The starting design is an antibody Fv that sits against a largely helical face of a DUF3343 domain-containing protein from Oscillospiraceae. All structures and binding effects here are computed predictions and could be mistaken.

Target sequence: MNTTAVSMPSVTLAIKAKRMFNEQGFTCTVKRAANVSENGCTHMIVVNGAPEIVIAFLDKYNIAYGKLLGGAMPQ

Starting design: VH: QVQLVQSGAEVKKPGASVKVSCKASGYTFTKHRLHWVRQAPGQGLEWMGETFAKSGKATYNEKFKGKATMTRDTSTSTAYMELSSLRSEDTAVYYCTIYKFYQLFLKYWGQGTLVTVSS VL: DIVMTQTPLSLSVTPGQPASISCRSSQSLLALRGLILLEWYLQKPGQSPKLLIYKADERFSGVPDRFSGSGSGTGFTLKISRVEAEDVGVYYCFQAYQLPETFGGGTKLEIK

Computed backbone of the complex, before any changes:
Amino acid sequence: MNTTAVSMPSVTLAIKAKRMFNEQGFTCTVKRAANVSENGCTHMIVVNGAPEIVIAFLDKYNIAYGKLLGGAMPQ
Amino acid sequence: QVQLVQSGAEVKKPGASVKVSCKASGYTFTKHRLHWVRQAPGQGLEWMGETFAKSGKATYNEKFKGKATMTRDTSTSTAYMELSSLRSEDTAVYYCTIYKFYQLFLKYWGQGTLVTVSS
Amino acid sequence: DIVMTQTPLSLSVTPGQPASISCRSSQSLLALRGLILLEWYLQKPGQSPKLLIYKADERFSGVPDRFSGSGSGTGFTLKISRVEAEDVGVYYCFQAYQLPETFGGGTKLEIK
Repeated sequence: MNTTAVSMPSVTLAIKAKRMFNEQGFTCTVKRAANVSENGCTHMIVVNGAPEIVIAFLDKYNIAYGKLLGGAMPQ
Repeated sequence: QVQLVQSGAEVKKPGASVKVSCKASGYTFTKHRLHWVRQAPGQGLEWMGETFAKSGKATYNEKFKGKATMTRDTSTSTAYMELSSLRSEDTAVYYCTIYKFYQLFLKYWGQGTLVTVSS
Repeated sequence: DIVMTQTPLSLSVTPGQPASISCRSSQSLLALRGLILLEWYLQKPGQSPKLLIYKADERFSGVPDRFSGSGSGTGFTLKISRVEAEDVGVYYCFQAYQLPETFGGGTKLEIK
């Protein structure tokens, strides 16, 4: 199972995303970004799903995000 | 084999309510999202909303907020949609359908339930 | 809301001839990683809708290869290379990109 990280513009959006993903049956964790990412994103989400699926759910529920940080995490 | 079997046709008077059921078999009920779609006579398809089978939370098309209430009973693998304060324009066939977990297309559809609202 | 516009409203086709149905969305259905959340459904007379194509161009299991989908962004096409009598019904495009999910207005296919 892929693990996908996505930068988030705010903690509020990251928490909204976490709630949505958990309702879909994903595991989603909110983390503070180690470095300030592009466009000022200070948080990220880490989701146990393929990047295209994760992005599709963010788009479907109109949850703004920054960048896709990685399509898979080291396992 | 996934099957969605809906309750039978209903005839109602204006102002009444109706509860349509959709019983699922052949899949793990709590791993799917349940959707409702309506089709007025001679008209196209219209998405009404979704229920997450595990949590039971519903997200509605704004057009149907206050009209429709979508619920489910995990012990019977059954989704429900209740329509309140029925009017003649609520006459339609109502379909249940599902998204599989991790899937983004509507693979399985119920047979439809005709609800007729007449004086 | 994303508006899905289908053309034509109806189509009358001689058996064995090709048919083409167009669908335009009011905004792009292309997700960041190239996923296109556009589907085609056929509703035969008296039946529930059935999935034909998903991801704009992927045939669903059991769908004959005479059906093909194409397009990206806002413009999409369903083609039937050789129309058969069993293909009669109403074809709908559907976007699953954003809530509320929306259908096109439908295209009725008839045999002449």

Numbering runs sequentially along each chain; HC and LC mark the binder's heavy and light chains, and unprefixed residues are the target's. The heavy chain covers Glu23, Gln24 and Phe26, along with Ile53, Phe57 and Tyr61 on a nearby helix. The light chain follows that helix, with CDR-L1 around Pro51, Glu52 and Ile55, and CDR-L3 at Asp59, Lys60 and Tyr61. Salt bridges join HC Lys57 to Glu23 and LC Glu101 to Lys60. Each design is compared with its parent, the best design up to that point.

We begin with LC Leu37Tyr in CDR-L1, where the leucine only grazes target Ala56. Our calculations indicate that the mutation is neutral toward complex formation. The tyrosine packs against Ala56, and the heavy chain picks up contacts with Gln24, Phe26 and Ala56. The ring evidently fits, but the added contact brings no clear benefit, and the parent stays.

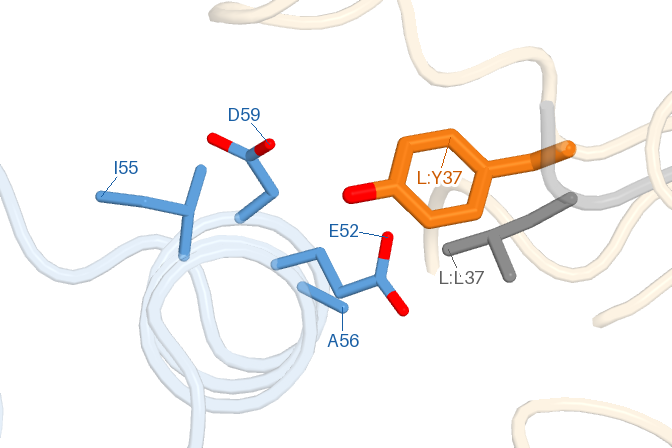
LC Leu37Tyr near target Glu52, Ile55, Ala56 and Asp59, with the old side chain gray, the new one orange and target residues blue. Throughout, dashed lines are the polar contacts of just the one model drawn; the text counts only contacts that most of the models share.

LC Leu99Phe changes a CDR-L3 leucine that lies against target Lys60 and Tyr61. With this mutation, the target is predicted to find the binder a far looser partner. No reliable bound arrangement emerges, perhaps because a rigid ring cannot fit where the leucine does. Leucine is kept.

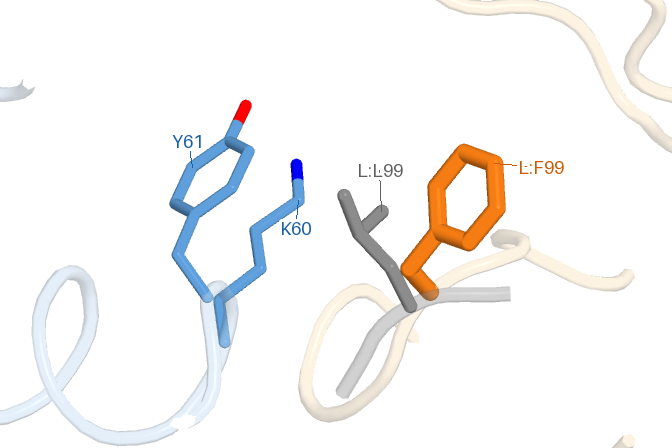
LC Leu99Phe with target Lys60 and Tyr61.

LC Tyr97Arg, also in CDR-L3, replaces a tyrosine resting on target Asp59. The variant's predicted affinity is higher than the parent's. Arginine preserves the packing and adds a salt bridge to Asp59, while HC Arg33 gains a hydrogen bond to Gln24 and LC Leu32 reaches Pro51. Giving the carboxylate a positive partner probably explains the gain, and this design becomes the parent.

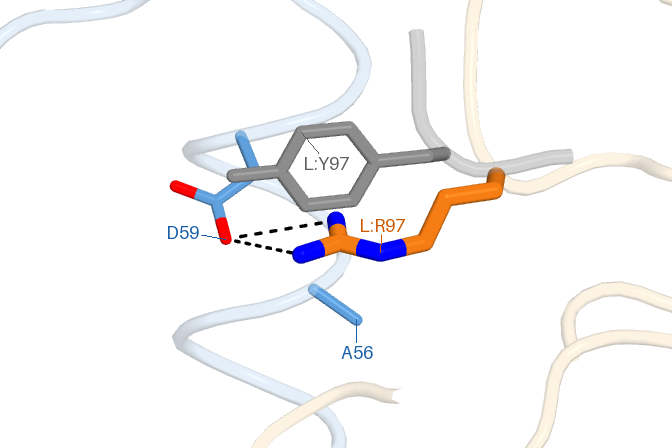
LC Tyr97Arg with target Ala56 and Asp59.

HC Glu50Lys reverses the charge of a CDR-H2 residue that touches and hydrogen-bonds to target Tyr61. With this mutation included, the binder is expected to underperform the parent. It cannot be placed on the target with confidence. Lysine cannot accept a hydrogen bond from the tyrosine hydroxyl and would bring positive charge toward Lys60, either of which could hurt. Glutamate stays.

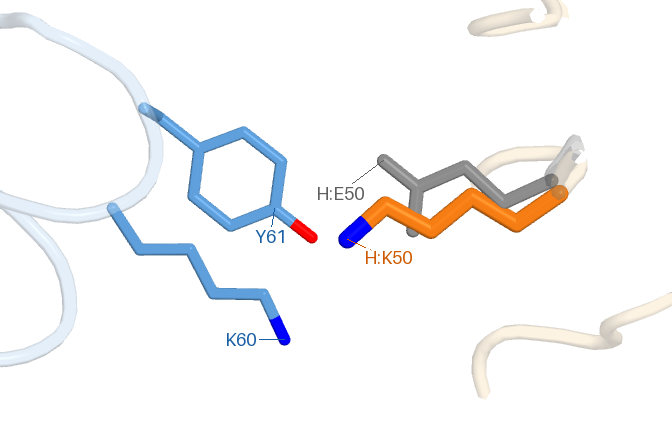
HC Glu50Lys with target Lys60 and Tyr61, the variant superposed on the parent's pose.

LC Leu99Arg puts a long, charged side chain in place of the leucine against target Lys60 and Tyr61. The calculations indicate that it strongly disfavors complex formation, and it is dropped. There is no dependable pose to inspect, but arginine would plausibly both spoil the nonpolar fit and repel Lys60.

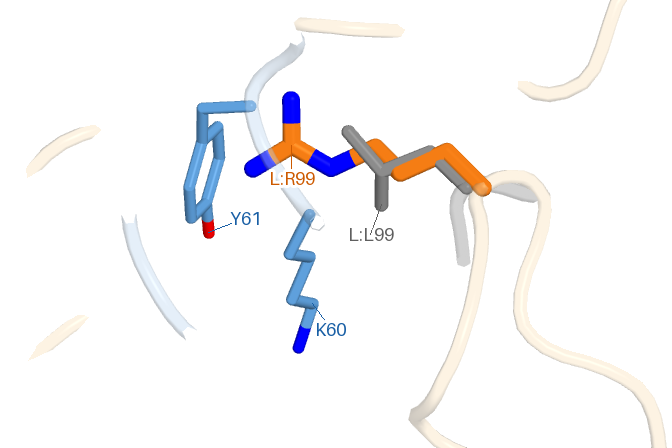
LC Leu99Arg with target Lys60 and Tyr61, the variant superposed on the parent's pose.

LC Leu99Phe now comes up in the parent carrying LC Arg97, where the leucine still contacts target Lys60 and Tyr61. The target is predicted to find this a much looser partner. Again no convincing complex forms, suggesting that hydrophobicity alone is not enough here. The parent is unchanged.

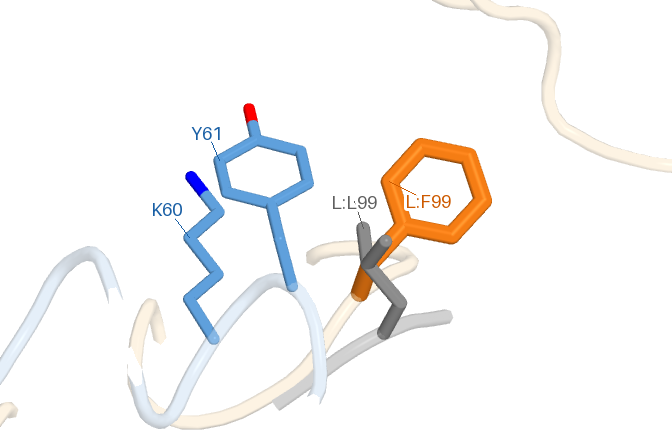
LC Leu99Phe in the LC Arg97 background, with target Lys60 and Tyr61.

LC Arg33Lys shortens a basic CDR-L1 side chain that lies across target Pro51 and Glu52. The computed affinity is about the same as the parent's. Lysine keeps the Glu52 contact, although both it and LC Leu32 lose touch with Pro51. Retaining positive charge near the glutamate may be what counts. Arginine is carried on.

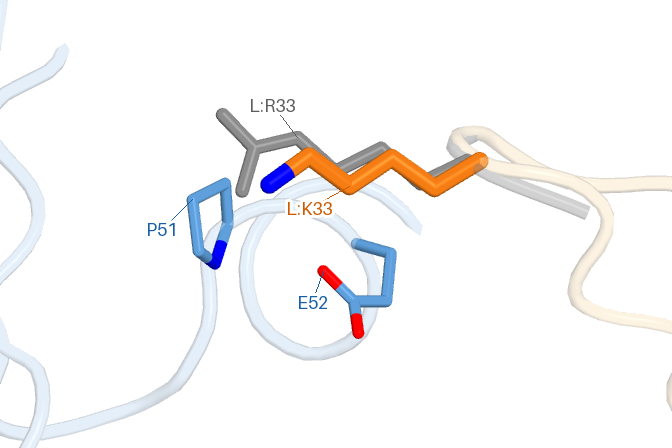
LC Arg33Lys with target Pro51 and Glu52.

HC Lys54Tyr is paired with LC Leu99Arg. The CDR-H2 lysine only brushes target Glu23, while the leucine packs against Lys60 and Tyr61. This design is expected to underperform the parent. It adopts a different pose, with the tyrosine just reaching Gly25 and Asn48 and the arginine skimming Gln24 and Tyr61. LC Leu99Arg is the likelier culprit, given its showing alone, but the tyrosine's effect is not isolated. Neither is kept.

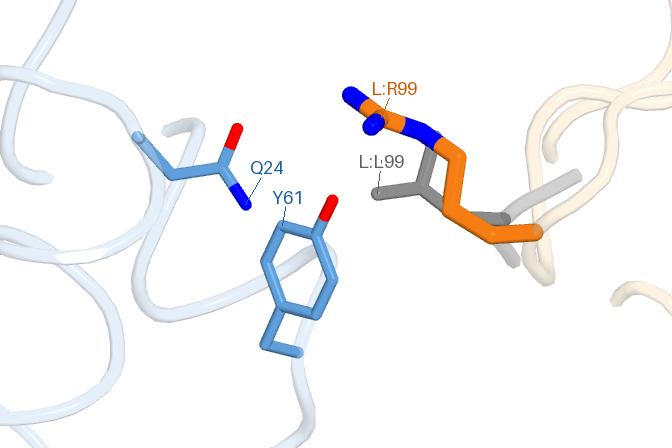
LC Leu99Arg with target Gln24 and Tyr61, the parent superposed on the variant's pose.

HC Tyr102Glu replaces a CDR-H3 ring that covers target Gly25 and Phe26 and hydrogen-bonds to the Gly25 backbone. The calculations indicate a roughly neutral effect on complex formation. Glutamate gives up those contacts and makes only glancing contact with Ile53, but HC Phe101 now packs on Phe26, which may compensate. The parent keeps its tyrosine.

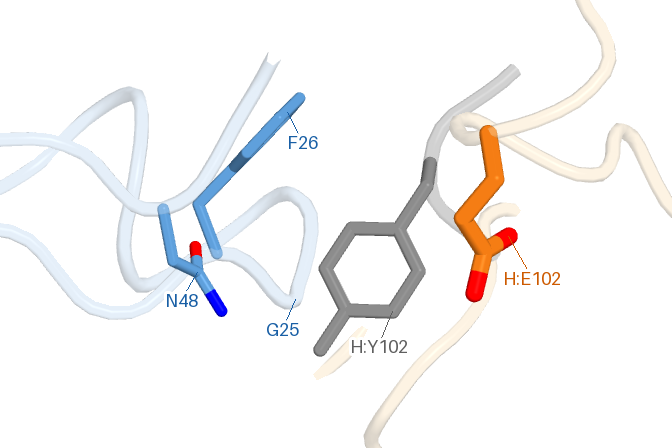
HC Tyr102Glu with target Gly25, Phe26 and Asn48.

HC Lys57Arg alters a CDR-H2 lysine that, despite its salt bridge in the starting model, has no consistent target contact in the parent. The target is predicted to find the variant a tighter partner. Arginine forms a salt bridge with Glu23, its longer reach and broad guanidinium group presumably holding the carboxylate more steadily. This becomes the parent.

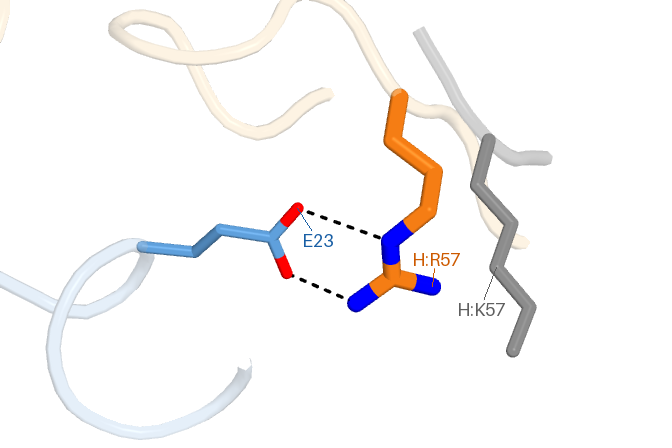
HC Lys57Arg with target Glu23.

LC Arg33Met removes the charge from a residue that now packs against target Pro51 and Glu52 and forms a salt bridge with the latter. Predicted affinity is far lower than the parent's. Methionine retains the packing, but the salt bridge goes, as does the backbone hydrogen bond from LC Ala96 to Lys60. Since lysine was tolerated, charge seems to matter more here than packing. Arginine stays.

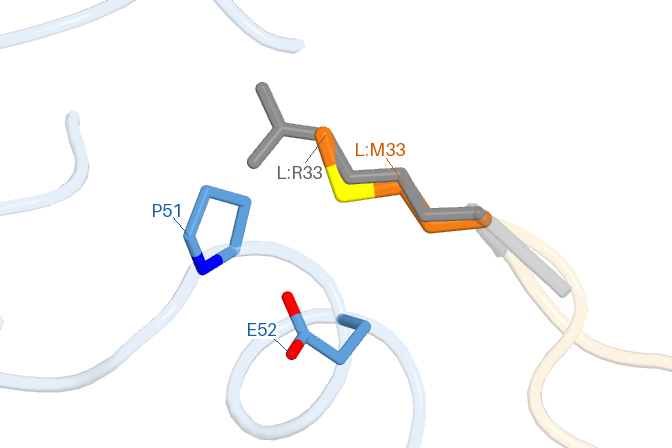
LC Arg33Met with target Pro51 and Glu52.

LC Leu35Lys and LC Leu99Ile arrive together, the first leucine resting on target Glu52 and the second on Lys60 and Tyr61. With both included, the binder is expected to fall far short of the parent, and both are discarded. No trustworthy pose results. Isoleucine's branching close to the backbone might disturb the fit at an already sensitive position, but the lysine could equally be responsible.

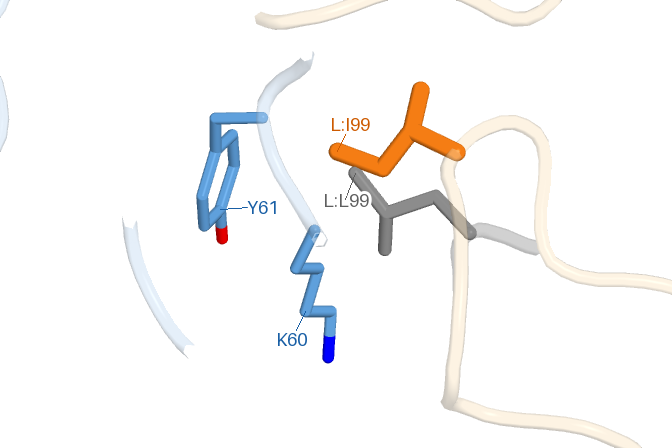
LC Leu99Ile with target Lys60 and Tyr61.

HC Lys54Arg is combined with HC Phe101Ile. The lysine lightly touches target Asn22, and the CDR-H3 phenylalanine packs against Ile53 and Phe57. The calculations indicate that the pair is about neutral toward complex formation. Arginine likewise just grazes Asn22, while isoleucine settles against Gly25. The aromatic ring appears dispensable, at least in this combination, and the parent stands.

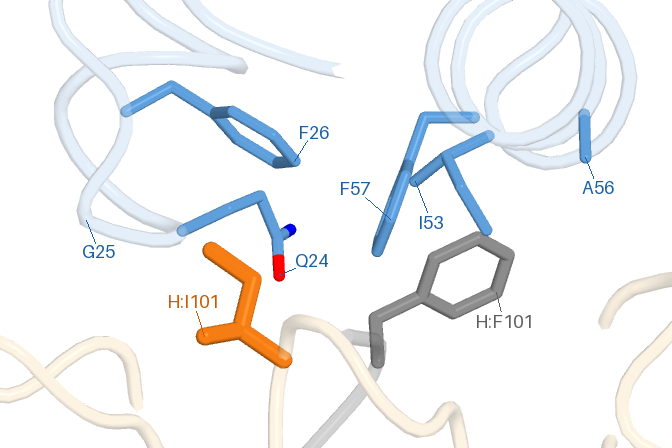
HC Phe101Ile with target Gln24, Gly25, Phe26, Ile53, Ala56 and Phe57.

LC Ala31Val enlarges a CDR-L1 residue with no persistent target contact. The target is predicted to find this design a tighter partner. Valine reaches Ile55 and Ala56, probably filling a small nonpolar gap along the helix. Elsewhere, CDR-H2 gains contacts with Met20, Gln24 and the Glu23 backbone but loses the HC Ser55 hydrogen bond to Glu23, and some CDR-L1 packing on Pro51 and Glu52 goes. This is the new parent.

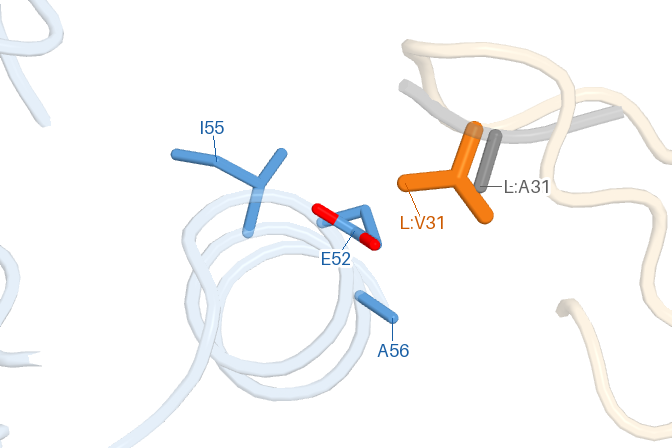
LC Ala31Val with target Glu52, Ile55 and Ala56.

LC Ala96Pro changes a CDR-L3 residue whose backbone hydrogen-bonds to target Lys60. The variant is expected to have much the same affinity as the parent. The bond survives, as one would expect if it uses the carbonyl oxygen, which proline retains. Heavy-chain contacts around Glu23 and Gln24 reshuffle without apparent net gain, and alanine stays.

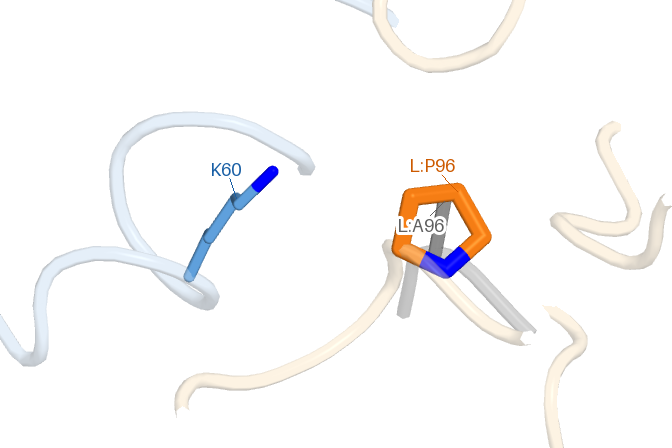
LC Ala96Pro with target Lys60.

HC Arg33Val is made together with HC Phe101Gln. The CDR-H1 arginine packs against target Phe57 but sits close to the like-charged Lys60, and the phenylalanine now lies over Gln24, Gly25 and Phe26. With both mutations, the binder is predicted to outbind the parent. Valine packs against Gln24, while glutamine hydrogen-bonds to the Gln24 backbone and contacts Phe26 and Phe57. HC Tyr102 gains hydrogen bonds to Asn48 and HC Ser55 regains Glu23, though CDR-H2 loses packing on Met20 and Gln24. Relieved repulsion and the new polar contacts could both contribute, so neither mutation can take the credit alone. Both are kept.

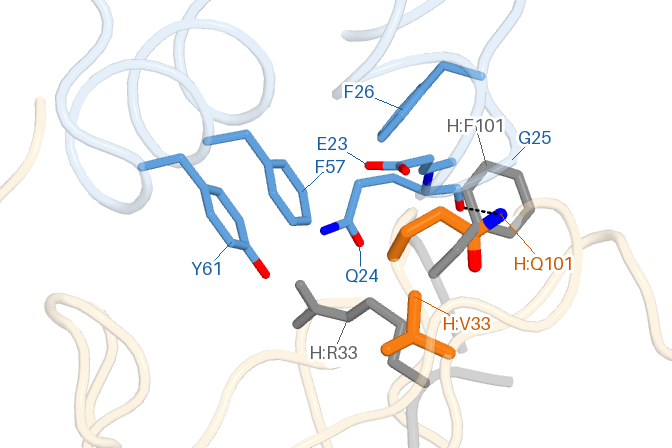
HC Phe101Gln and HC Arg33Val with target Glu23, Gln24, Gly25, Phe26, Phe57 and Tyr61.

That design is the best overall, carrying LC Tyr97Arg, HC Lys57Arg, LC Ala31Val, HC Arg33Val and HC Phe101Gln. It is predicted to bind far better than the start, with a confidently modelled interface.

Final design: VH: QVQLVQSGAEVKKPGASVKVSCKASGYTFTKHVLHWVRQAPGQGLEWMGETFAKSGRATYNEKFKGKATMTRDTSTSTAYMELSSLRSEDTAVYYCTIYKQYQLFLKYWGQGTLVTVSS VL: DIVMTQTPLSLSVTPGQPASISCRSSQSLLVLRGLILLEWYLQKPGQSPKLLIYKADERFSGVPDRFSGSGSGTGFTLKISRVEAEDVGVYYCFQARQLPETFGGGTKLEIK

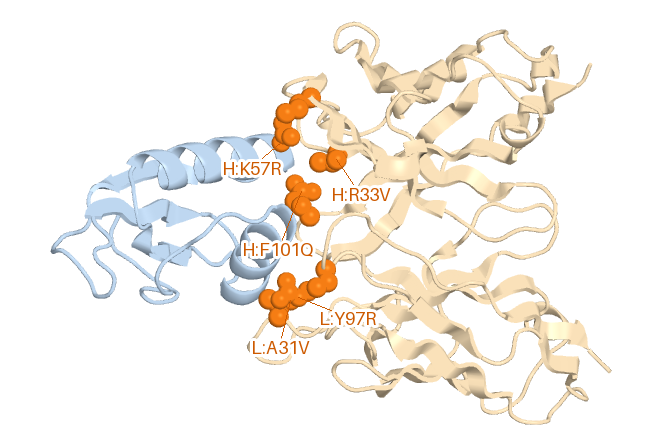
The final complex, target pale blue and binder pale orange, with side chains that differ from the start as orange spheres.

The predictions favor a binder that answers this target's acidic residues with positive charge: arginine at LC 97 for Asp59, arginine at HC 57 for Glu23, and arginine or lysine at LC 33 near Glu52, although that salt bridge is absent from the final model. Around target Lys60 and Tyr61, they favor leucine at LC 99 and glutamate at HC 50, with LC Glu101 providing a salt bridge that was never itself varied. A small hydrophobic side chain at LC 31 suits Ile55 and Ala56, and valine at HC 33 paired with glutamine at HC 101 suits the patch around Gln24. There appears to be some freedom at LC 37, LC 96 and HC 102. The changes to avoid are a bulky or charged replacement at LC 99, charge reversal at HC 50, and loss of the positive charge at LC 33.